# A nanobody against a rhodanese domain-containing protein

The target is the rhodanese domain-containing protein from Eucarida.

Target sequence: MSAITYEELSSKLKEFLVVDVRTRDEVRDSGQIPHSHVLPVQELDEALSLSPNAFQSKYGFPKLDPNNDEDNNERQLVLTCRSGRRVGIADNTVKTKGFTKHRLYLGSFLDWTEKGGPVIKPGQPFQPQQ

Starting nanobody sequence: QVQLQESGGGLVQAGGSLRLSCAASGRTSSLKTMGWFRQAPGKEREFVAAIILNFGITKYVDSVKGRFTISRDNSKNTVYLEMNSLKPEDTAVYYCGASSFYLLVGIELSDMNYWGQGTQVTVSS

A model of the two together, with the target as the first chain:
């Protein structure tokens, strides 16, 4: 497990599986990093105990795989939240499920917005210049 | 329990340098972030610098960038603040803070689980 910077994340955003562990209310109110998926930290342990099909049905994206890496054409897991606090909690949780190659975005959403990263609202597609 | 002890404060002329130390003792294995805050007379305690202990990633308030350097020696459970090009406006009590969370952006006083007693830094003109 290692950290990831704004610069690396923003330049390669689609190459990562970005999971935002904020609450759904936070994401609704502030928006989210483009292409990121919401999985509140309180649900993470139970979510990772679901079968791949049940996970996909409930969360709308493929279940996280602890053996995922770039060499297998799978997107590397990136954990983000608001300020980094919940990323540490999520890190502990995914480690119990065998994850070792995941990345931590420690500045999280606050760093993203401070550095001018684009933000989308849930249920709206990303629209350049909007 | 974690105890924090600052040292290295003192009186220095403008343009001078000081190096502050903060030694952590007790149950330090859970600590993820340590940092420095300062409080000038009649003002609120404010963030100065922080370091994420296991990654060495640092953050500074804009007014000290390029002048102050935070570092750590994990073998001694100690962080340092090397302060160069000191100005009279840097005069304050400097407090060490520590947290069991990763903290990098939007660091507030309430994010710290532990505080030291403070060390006075006085910069004369």
């Amino acid at each position: 497990m290692s950290a990831i910077t704004y610069e690396e994340l923003s330049s390669k955003l689609k190459e990562f599986l970005v999971v935002d562990v904020r609450t759904r209310d936070e994401v609704r109110d502030s928006g989210q990093i483009p292409h990121s998926h919401v999985l509140p930290v309180q649900e993470l342990d139970e979510a990772l105990s679901l079968s791949p099909n049940a996970f996909q049905s409930k969360y709308g994206f493929p279940k996280l795989d602890p053996n995922n890496d770039e060499d297998n054409n799978e997107r590397q897991l990136v954990l983000t939240c608001r300020s980094g606090r919940r990323v540490g909690i999520a890190d502990n949780t995914v480690k119990t499920k065998g994850f070792t190659k995941h990345r931590l975005y420690l500045g999280s959403f606050l760093d993203w917005t401070e550095k001018g990263g684009p933000v989308i609202k849930p249920g709206q597609p990303f629209q350049p210049q909007q | 329990q974690v105890q924090l002890q600052e040292s290295g404060g003192g009186l220095v002329q403008a343009g001078g340098s000081l190096r502050l130390s903060c030694a952590a003792s007790g149950r330090t294995s859970s600590l993820k972030t340590m940092g420095w805050f300062r409080q000038a007379p009649g003002k609120e305690r404010e963030f100065v610098a922080a370091i994420i202990l296991n990654f060495g990633i640092t953050k500074y308030v804009d007014s000290v960038k390029g002048r102050f350097t935070i570092s750590r020696d994990n073998s001694k459970n100690t962080v340092y603040l090397e302060m160069n090009s000191l100005k009279p406006e840097d005069t304050a009590v400097y407090y060490c803070g520590a947290s069991s969370f990763y903290l990098l952006v939007g660091i507030e006083l309430s994010d710290m689980n532990y505080w030291g007693q403070g060390t006075q830094v006085t910069v004369s003109s």

Structures and outcomes alike are computed, not measured: these are in silico predictions of binding, taken from how a model judges the interface.

## 1. V105G

Val105 sits in the nanobody's CDR3, where its side chain packs against Leu110 and Asp111 on a helix of the target. The mutation to glycine removes that side chain.

The predicted effect is negative, and the parent sequence stays as it was. The model no longer places residue 105 with confidence. A likely reason is that glycine has no side chain with which to fill the space beside target Leu110.

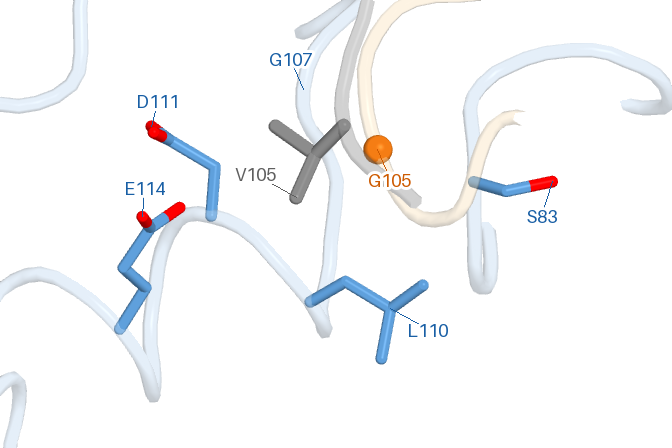
Close-up of V105G, with the old side chain in gray, the new residue in orange and target residues including Leu110 and Asp111 in blue. Here and below, any dashes link polar atoms that lie close in one sampled model; some don't hold up in repeat predictions, and the text doesn't count them.

## 2. F55I/F101S/L104N

This variant changes three residues. Phe55, in CDR2, packs on the target's N-terminal Met1, Ser2 and Ala3 and on its Leu106. Phe101 and Leu104, both in CDR3, pack on target Arg85 and Gly107 respectively.

The predicted effect is again negative, so none of the three is kept. All three new side chains lose a confident placement. Together they remove two aromatic rings and a greasy leucine, which probably weakens the nonpolar contact, but the variant can't say which loss matters most.

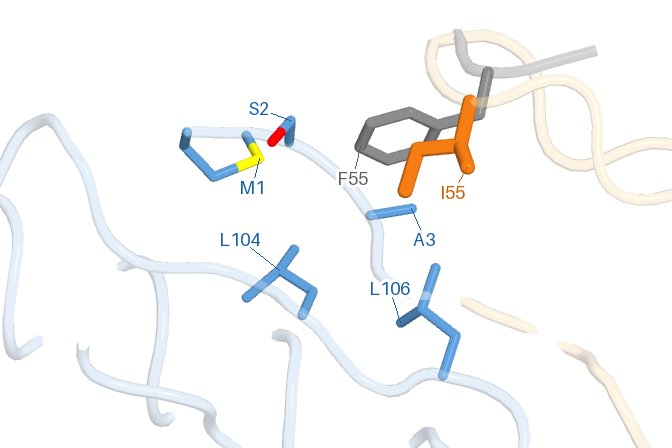
Close-up of F55I beside target residues Met1, Ser2, Ala3, Leu104 and Leu106.

## 3. F55Y/I57F/F101I

Phe55 and Phe101 change again, with the parent contacts just described. The third mutation is at Ile57 in CDR2, which only grazes target Ala3 and Leu106. Here Phe55 keeps its ring but gains a hydroxyl, Ile57 becomes aromatic, and Phe101 loses its ring.

The predicted effect is strongly negative, and the parent sequence is retained. None of the three new side chains is confidently placed. The added hydroxyl may sit poorly against a largely nonpolar patch, though the other two mutations could equally be responsible.

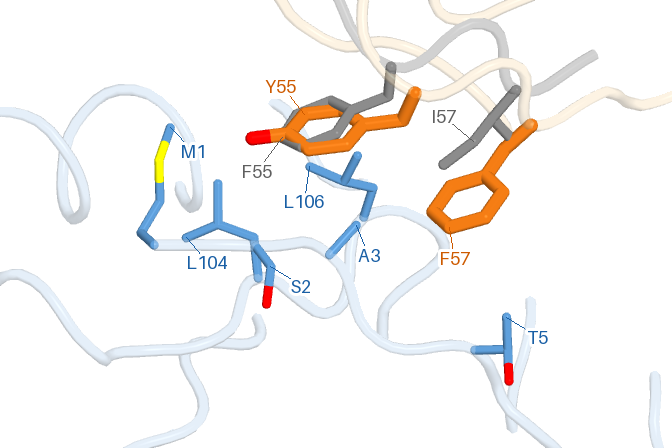
Close-up of F55Y and I57F near target residues Met1, Ser2, Ala3, Leu104 and Leu106.

## 4. F55T/F101D/Y102Q

Phe55 and Phe101 are joined by Tyr102, a CDR3 residue that packs on the target's Gly88, Leu104 and Leu106. Threonine, aspartate and glutamine replace the three aromatics.

This variant fares much worse by prediction, and nothing carries forward. The model loses its confident view of all three positions. Swapping three rings for smaller or more polar groups plausibly strips the interface of nonpolar surface, and the effects can't be separated.

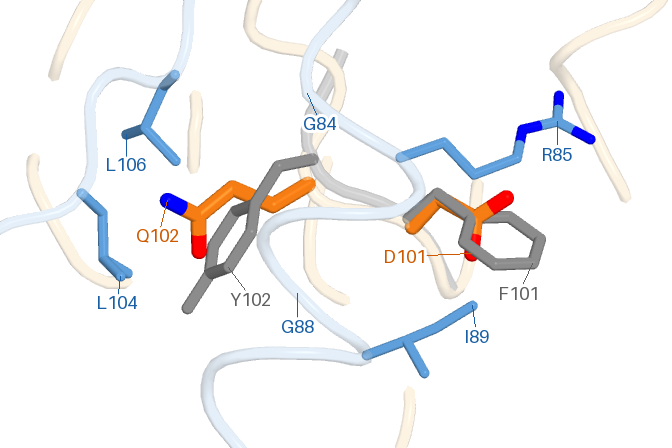
Close-up of Y102Q and F101D, laid onto the parent's pose, near target residues Arg85, Gly88, Leu104 and Leu106.

## 5. L104T/D111Y

Both mutations are in CDR3. The nanobody's Leu104 packs on target Gly107, while its Asp111 forms a salt bridge with target Arg85. Threonine shortens the first and adds a hydroxyl; tyrosine replaces the second with an uncharged ring.

The predicted effect is negative, and the parent sequence is unchanged. Neither new side chain settles into a confident position. Losing the negative charge opposite Arg85 may contribute, but L104T could also be to blame.

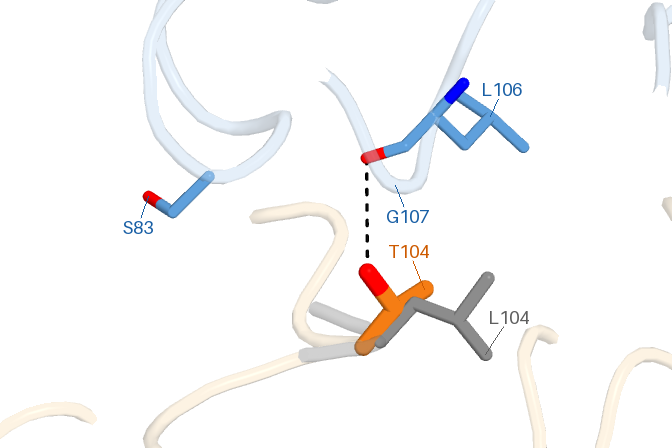
Close-up of L104T near target residues Ser83, Leu106 and Gly107.

## 6. F55Q/Y102W/G106D

Phe55 and Tyr102 keep their parent contacts until mutated, here to glutamine and tryptophan. Gly106, in CDR3, has no steady contact with the target and becomes aspartate.

The outcome is strongly negative by prediction, so the parent sequence stands. All three positions lose confident placement. Glutamine is a polar stand-in for a ring that packs on nonpolar residues, and tryptophan is bulkier than tyrosine; either could contribute, as could the new charge at 106.

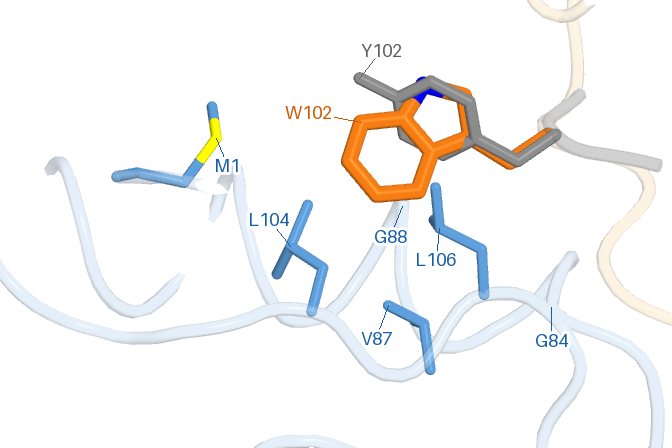
Close-up of Y102W, laid onto the parent's pose, near target residues Gly84, Gly88, Leu104 and Leu106.

## 7. K32L

Lys32 lies in CDR1 and makes no steady contact with the target. The mutation exchanges its positive charge for a greasy side chain.

The predicted effect is strongly positive, and K32L becomes part of the parent sequence. Leu32 doesn't touch the target steadily either, so the contacts don't explain the gain.

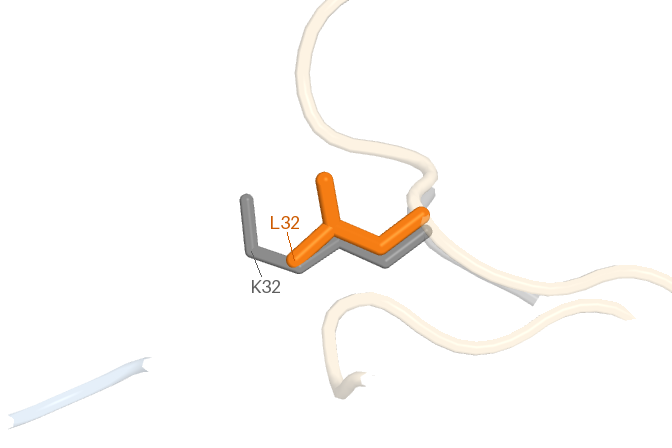
Close-up of K32L, with no target residue near enough to be drawn.

## 8. F55H/L103I

In the updated parent sequence, Phe55 packs on target Leu104 as well as on Met1, Ser2, Ala3 and Leu106. Leu103, in CDR3, packs on target Arg85. Histidine and isoleucine replace them.

The predicted effect is strongly negative; neither mutation is retained. Both residues lose their confident placement. Histidine is still aromatic but more polar than phenylalanine, which may suit this patch less well, although L103I is not ruled out as a cause.

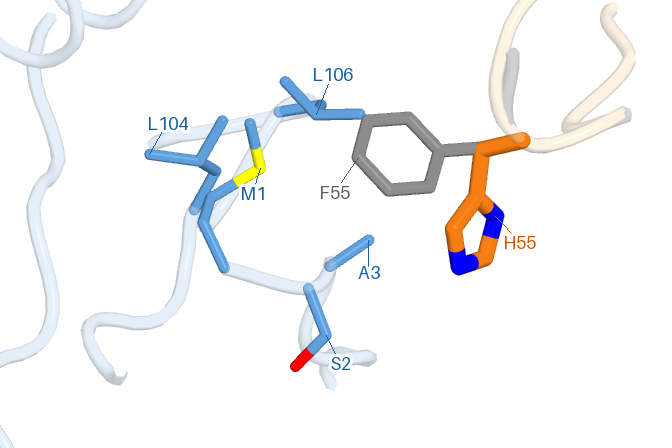
Close-up of F55H, laid onto the parent's pose, near target residues Met1, Ser2, Ala3, Leu104 and Leu106.

## 9. F55S

Now Phe55 changes alone, to serine, with the same five target contacts at stake.

The predicted effect is strongly negative, and Phe55 stays. Serine has no confident position. With no other mutation present, the loss belongs to this position: a small polar side chain probably can't replace the ring's nonpolar surface.

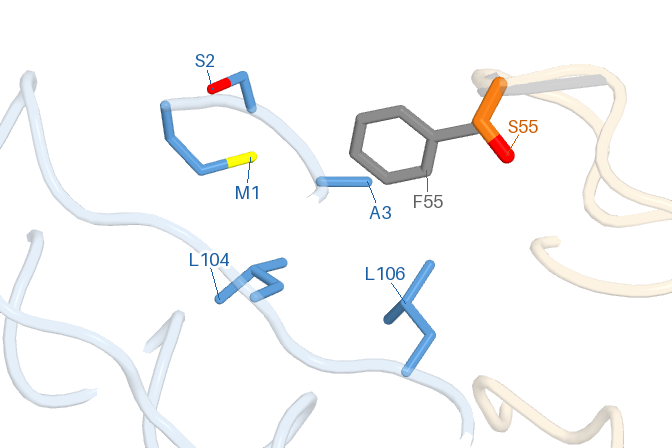
Close-up of F55S, laid onto the parent's pose, near target residues Met1, Ser2, Ala3, Leu104 and Leu106.

## 10. F55T

Threonine, seen earlier at this position in a triple variant, is tested by itself. It has one more methyl group than serine, but still no ring.

Again the predicted effect is strongly negative, the placement is uncertain and the parent sequence remains. The extra methyl evidently doesn't compensate, perhaps because threonine is still much smaller than phenylalanine.

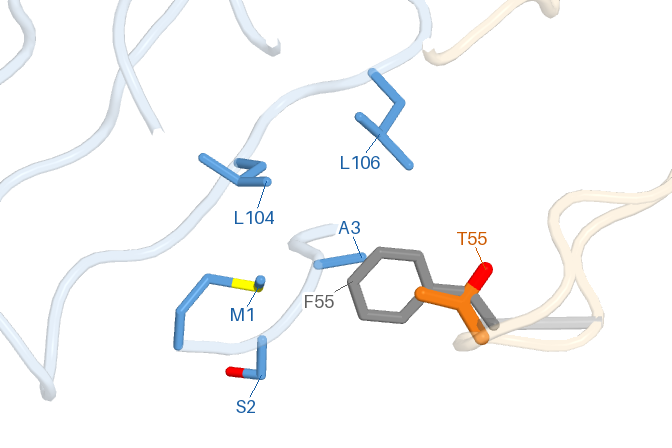
Close-up of F55T near target residues Met1, Ser2, Ala3, Leu104 and Leu106.

## 11. L103S/D111E

Two CDR3 residues that meet target Arg85 change together: Leu103, which packs on it, and Asp111, which pairs with it through a salt bridge. Glutamate keeps the charge of aspartate on a longer side chain.

The predicted effect is strongly negative, and neither mutation is kept. Ser103 merely grazes target Ser83, and Glu111 makes only slight contact with Arg85. Elsewhere, Ile52 no longer packs on target Leu106, nor Tyr102 on target Leu104. Keeping the charge isn't enough here, perhaps because the longer side chain fits differently.

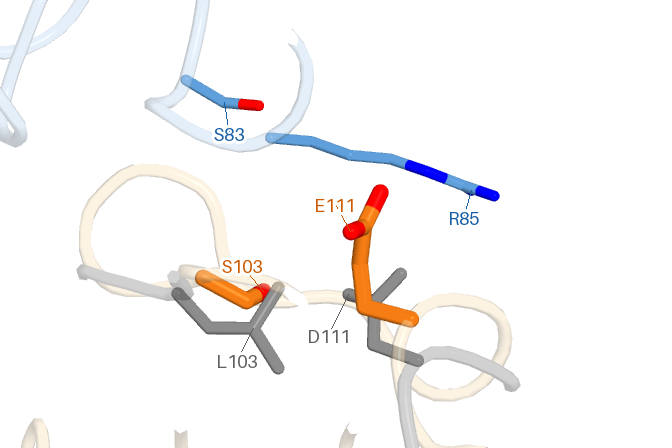
Close-up of D111E and L103S near target residues Ser83 and Arg85.

## 12. E108R/N113Q

Glu108 and Asn113 are CDR3 residues without steady target contacts. The first mutation reverses a charge; the second lengthens a polar side chain.

The predicted effect is positive, and both mutations join the parent sequence. Neither new side chain reaches the target steadily. Tyr102 gains a hydrogen bond between its backbone and that of target Arg85, while Ile52 loses its packing on Leu106 and Leu103 its packing on Arg85. That mixed exchange doesn't clearly explain the gain.

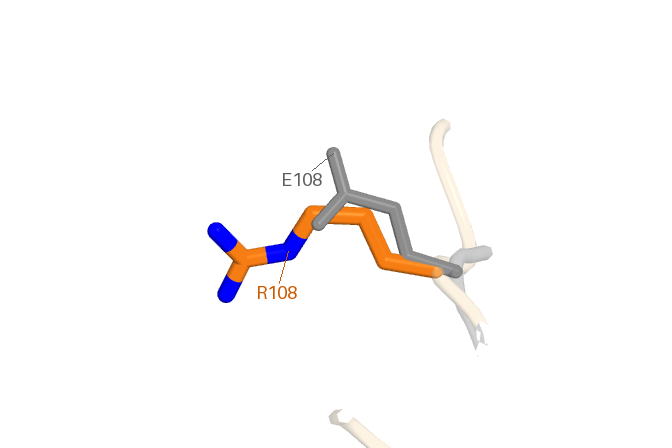
Close-up of E108R, with no target residue near enough to be drawn.

## 13. S100G

Ser100, near the start of CDR3, has no steady target contact. Glycine removes its small polar side chain.

The predicted effect is neutral, so the parent sequence keeps Ser100. Gly100 makes no steady contact either, in line with a side chain that had little to lose.

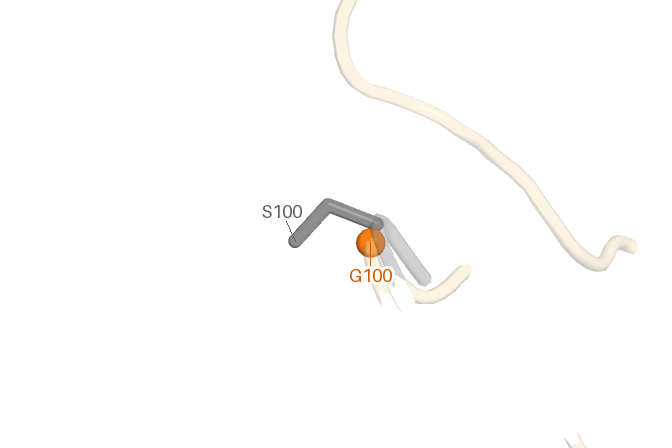
Close-up of S100G, with no target residue near enough to be drawn.

## 14. K59H/S100G/L103V

S100G returns with two companions. Lys59, in CDR2, forms a salt bridge with target Glu114 and becomes histidine. Leu103, which no longer contacts the target steadily, becomes the shorter valine.

The predicted effect is positive, and all three mutations carry forward. His59 only brushes Glu114 and Val103 only brushes Ser83, but Tyr102 now also packs on target Gly84. Since S100G alone is neutral, the gain probably involves K59H, L103V or the combination.

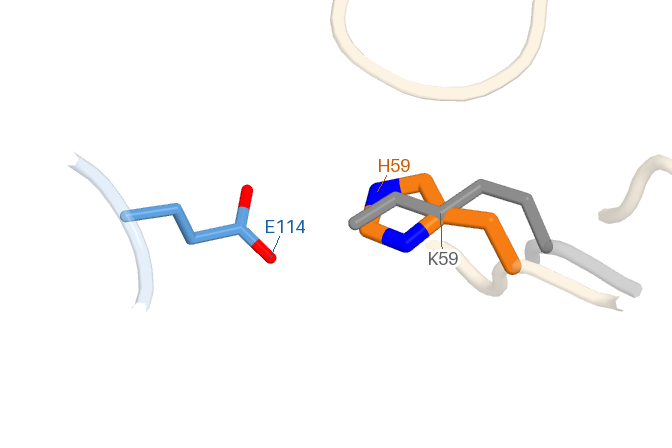
Close-up of K59H beside target residue Glu114.

## 15. F101Y/V105K

Phe101 still packs on target Arg85, and Val105 on target Leu110 and Asp111. Tyrosine adds a hydroxyl to the first; lysine brings a positive charge to the second, close to acidic target residues.

The predicted effect is strongly negative, and neither mutation is adopted. Lys105 keeps the packing and adds salt bridges with Asp111 and Glu114, yet Tyr101 hardly touches Arg85 and Tyr102 loses Gly84. The new charge pairs evidently don't make up for whatever is lost.

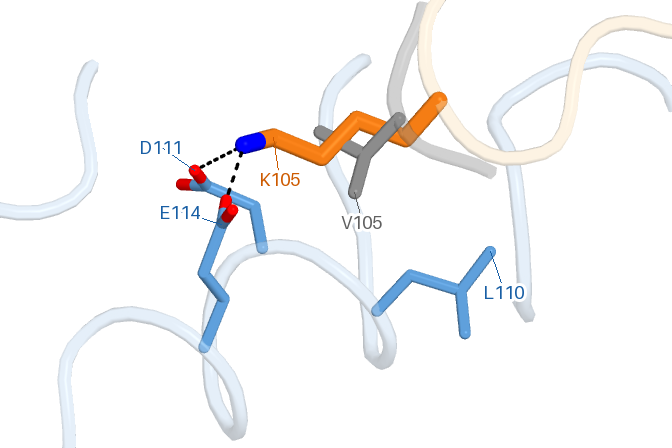
Close-up of V105K near target residues Leu110, Asp111 and Glu114.

## 16. H59K/G100E/F101Y

Lysine goes back in at 59, where His59 only brushes target Glu114. Gly100, which has no steady contact, becomes glutamate, and Phe101 again becomes tyrosine.

The predicted effect is negative, and the parent sequence stands. Lys59 regains its salt bridge with Glu114, and Tyr101 packs on Arg85 with an added hydrogen bond, but Tyr102 again loses Gly84. More polar contacts don't bring a better prediction, and the three mutations can't be told apart.

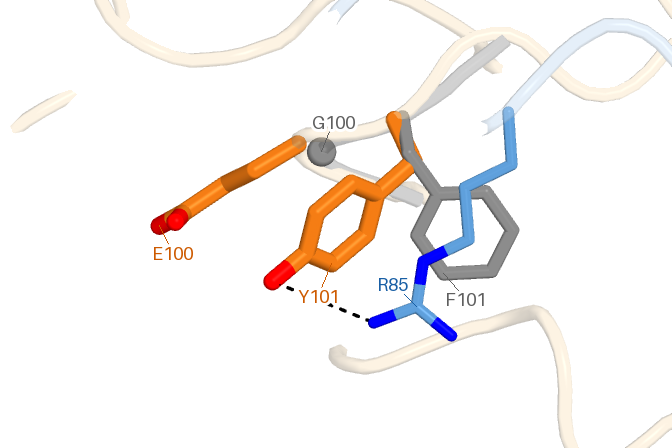
Close-up of F101Y and G100E near target residue Arg85.

## The final design

The best design is the variant from trial 14, carrying K32L, K59H, S100G, L103V, E108R and N113Q. Its predicted gain over the starting nanobody is large, and the model is confident of its interface.

Final nanobody sequence: QVQLQESGGGLVQAGGSLRLSCAASGRTSSLLTMGWFRQAPGKEREFVAAIILNFGITHYVDSVKGRFTISRDNSKNTVYLEMNSLKPEDTAVYYCGASGFYVLVGIRLSDMQYWGQGTQVTVSS

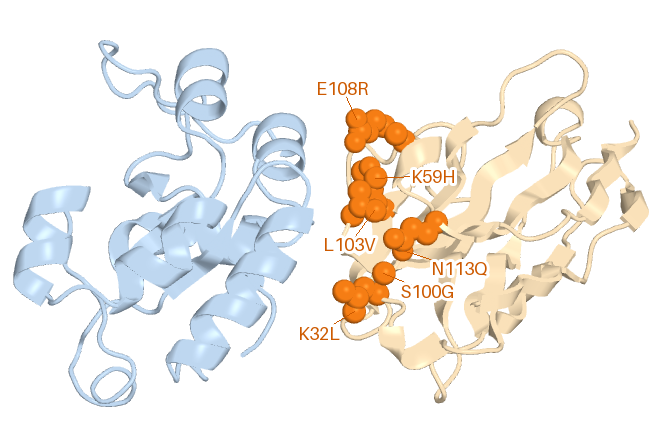
The whole final complex, with the target in pale blue, the nanobody in pale orange and the side chains that differ from the start as orange spheres.

## What this target wants from a binder

The predictions favor an aromatic, nonpolar anchor at Phe55, set against target Met1, Ser2, Ala3, Leu104 and Leu106. Serine and threonine each fail there alone; isoleucine, tyrosine, glutamine and histidine fail only in company, so the case against them is weaker.

In CDR3, Phe101 packs on target Arg85, and Tyr102 covers Gly84, Gly88 and Leu106 while its backbone bonds to Arg85. Every variant that changes either residue does worse, but always alongside other mutations. Val105 belongs against Leu110 and Asp111: glycine is unfavorable alone, and lysine is unfavorable when paired with F101Y.

Salt bridges look less decisive. The one from Lys59 to Glu114 is given up in the best design, and restoring it with two other mutations doesn't help. Asp111 is best left alone, though both variants that change it also change another residue.

What to avoid, then, is trading the central nonpolar side chains for small or polar ones, or counting on added charge pairs to compensate. Positions away from the target deserve testing too: K32L brings a large predicted gain that its contacts don't explain.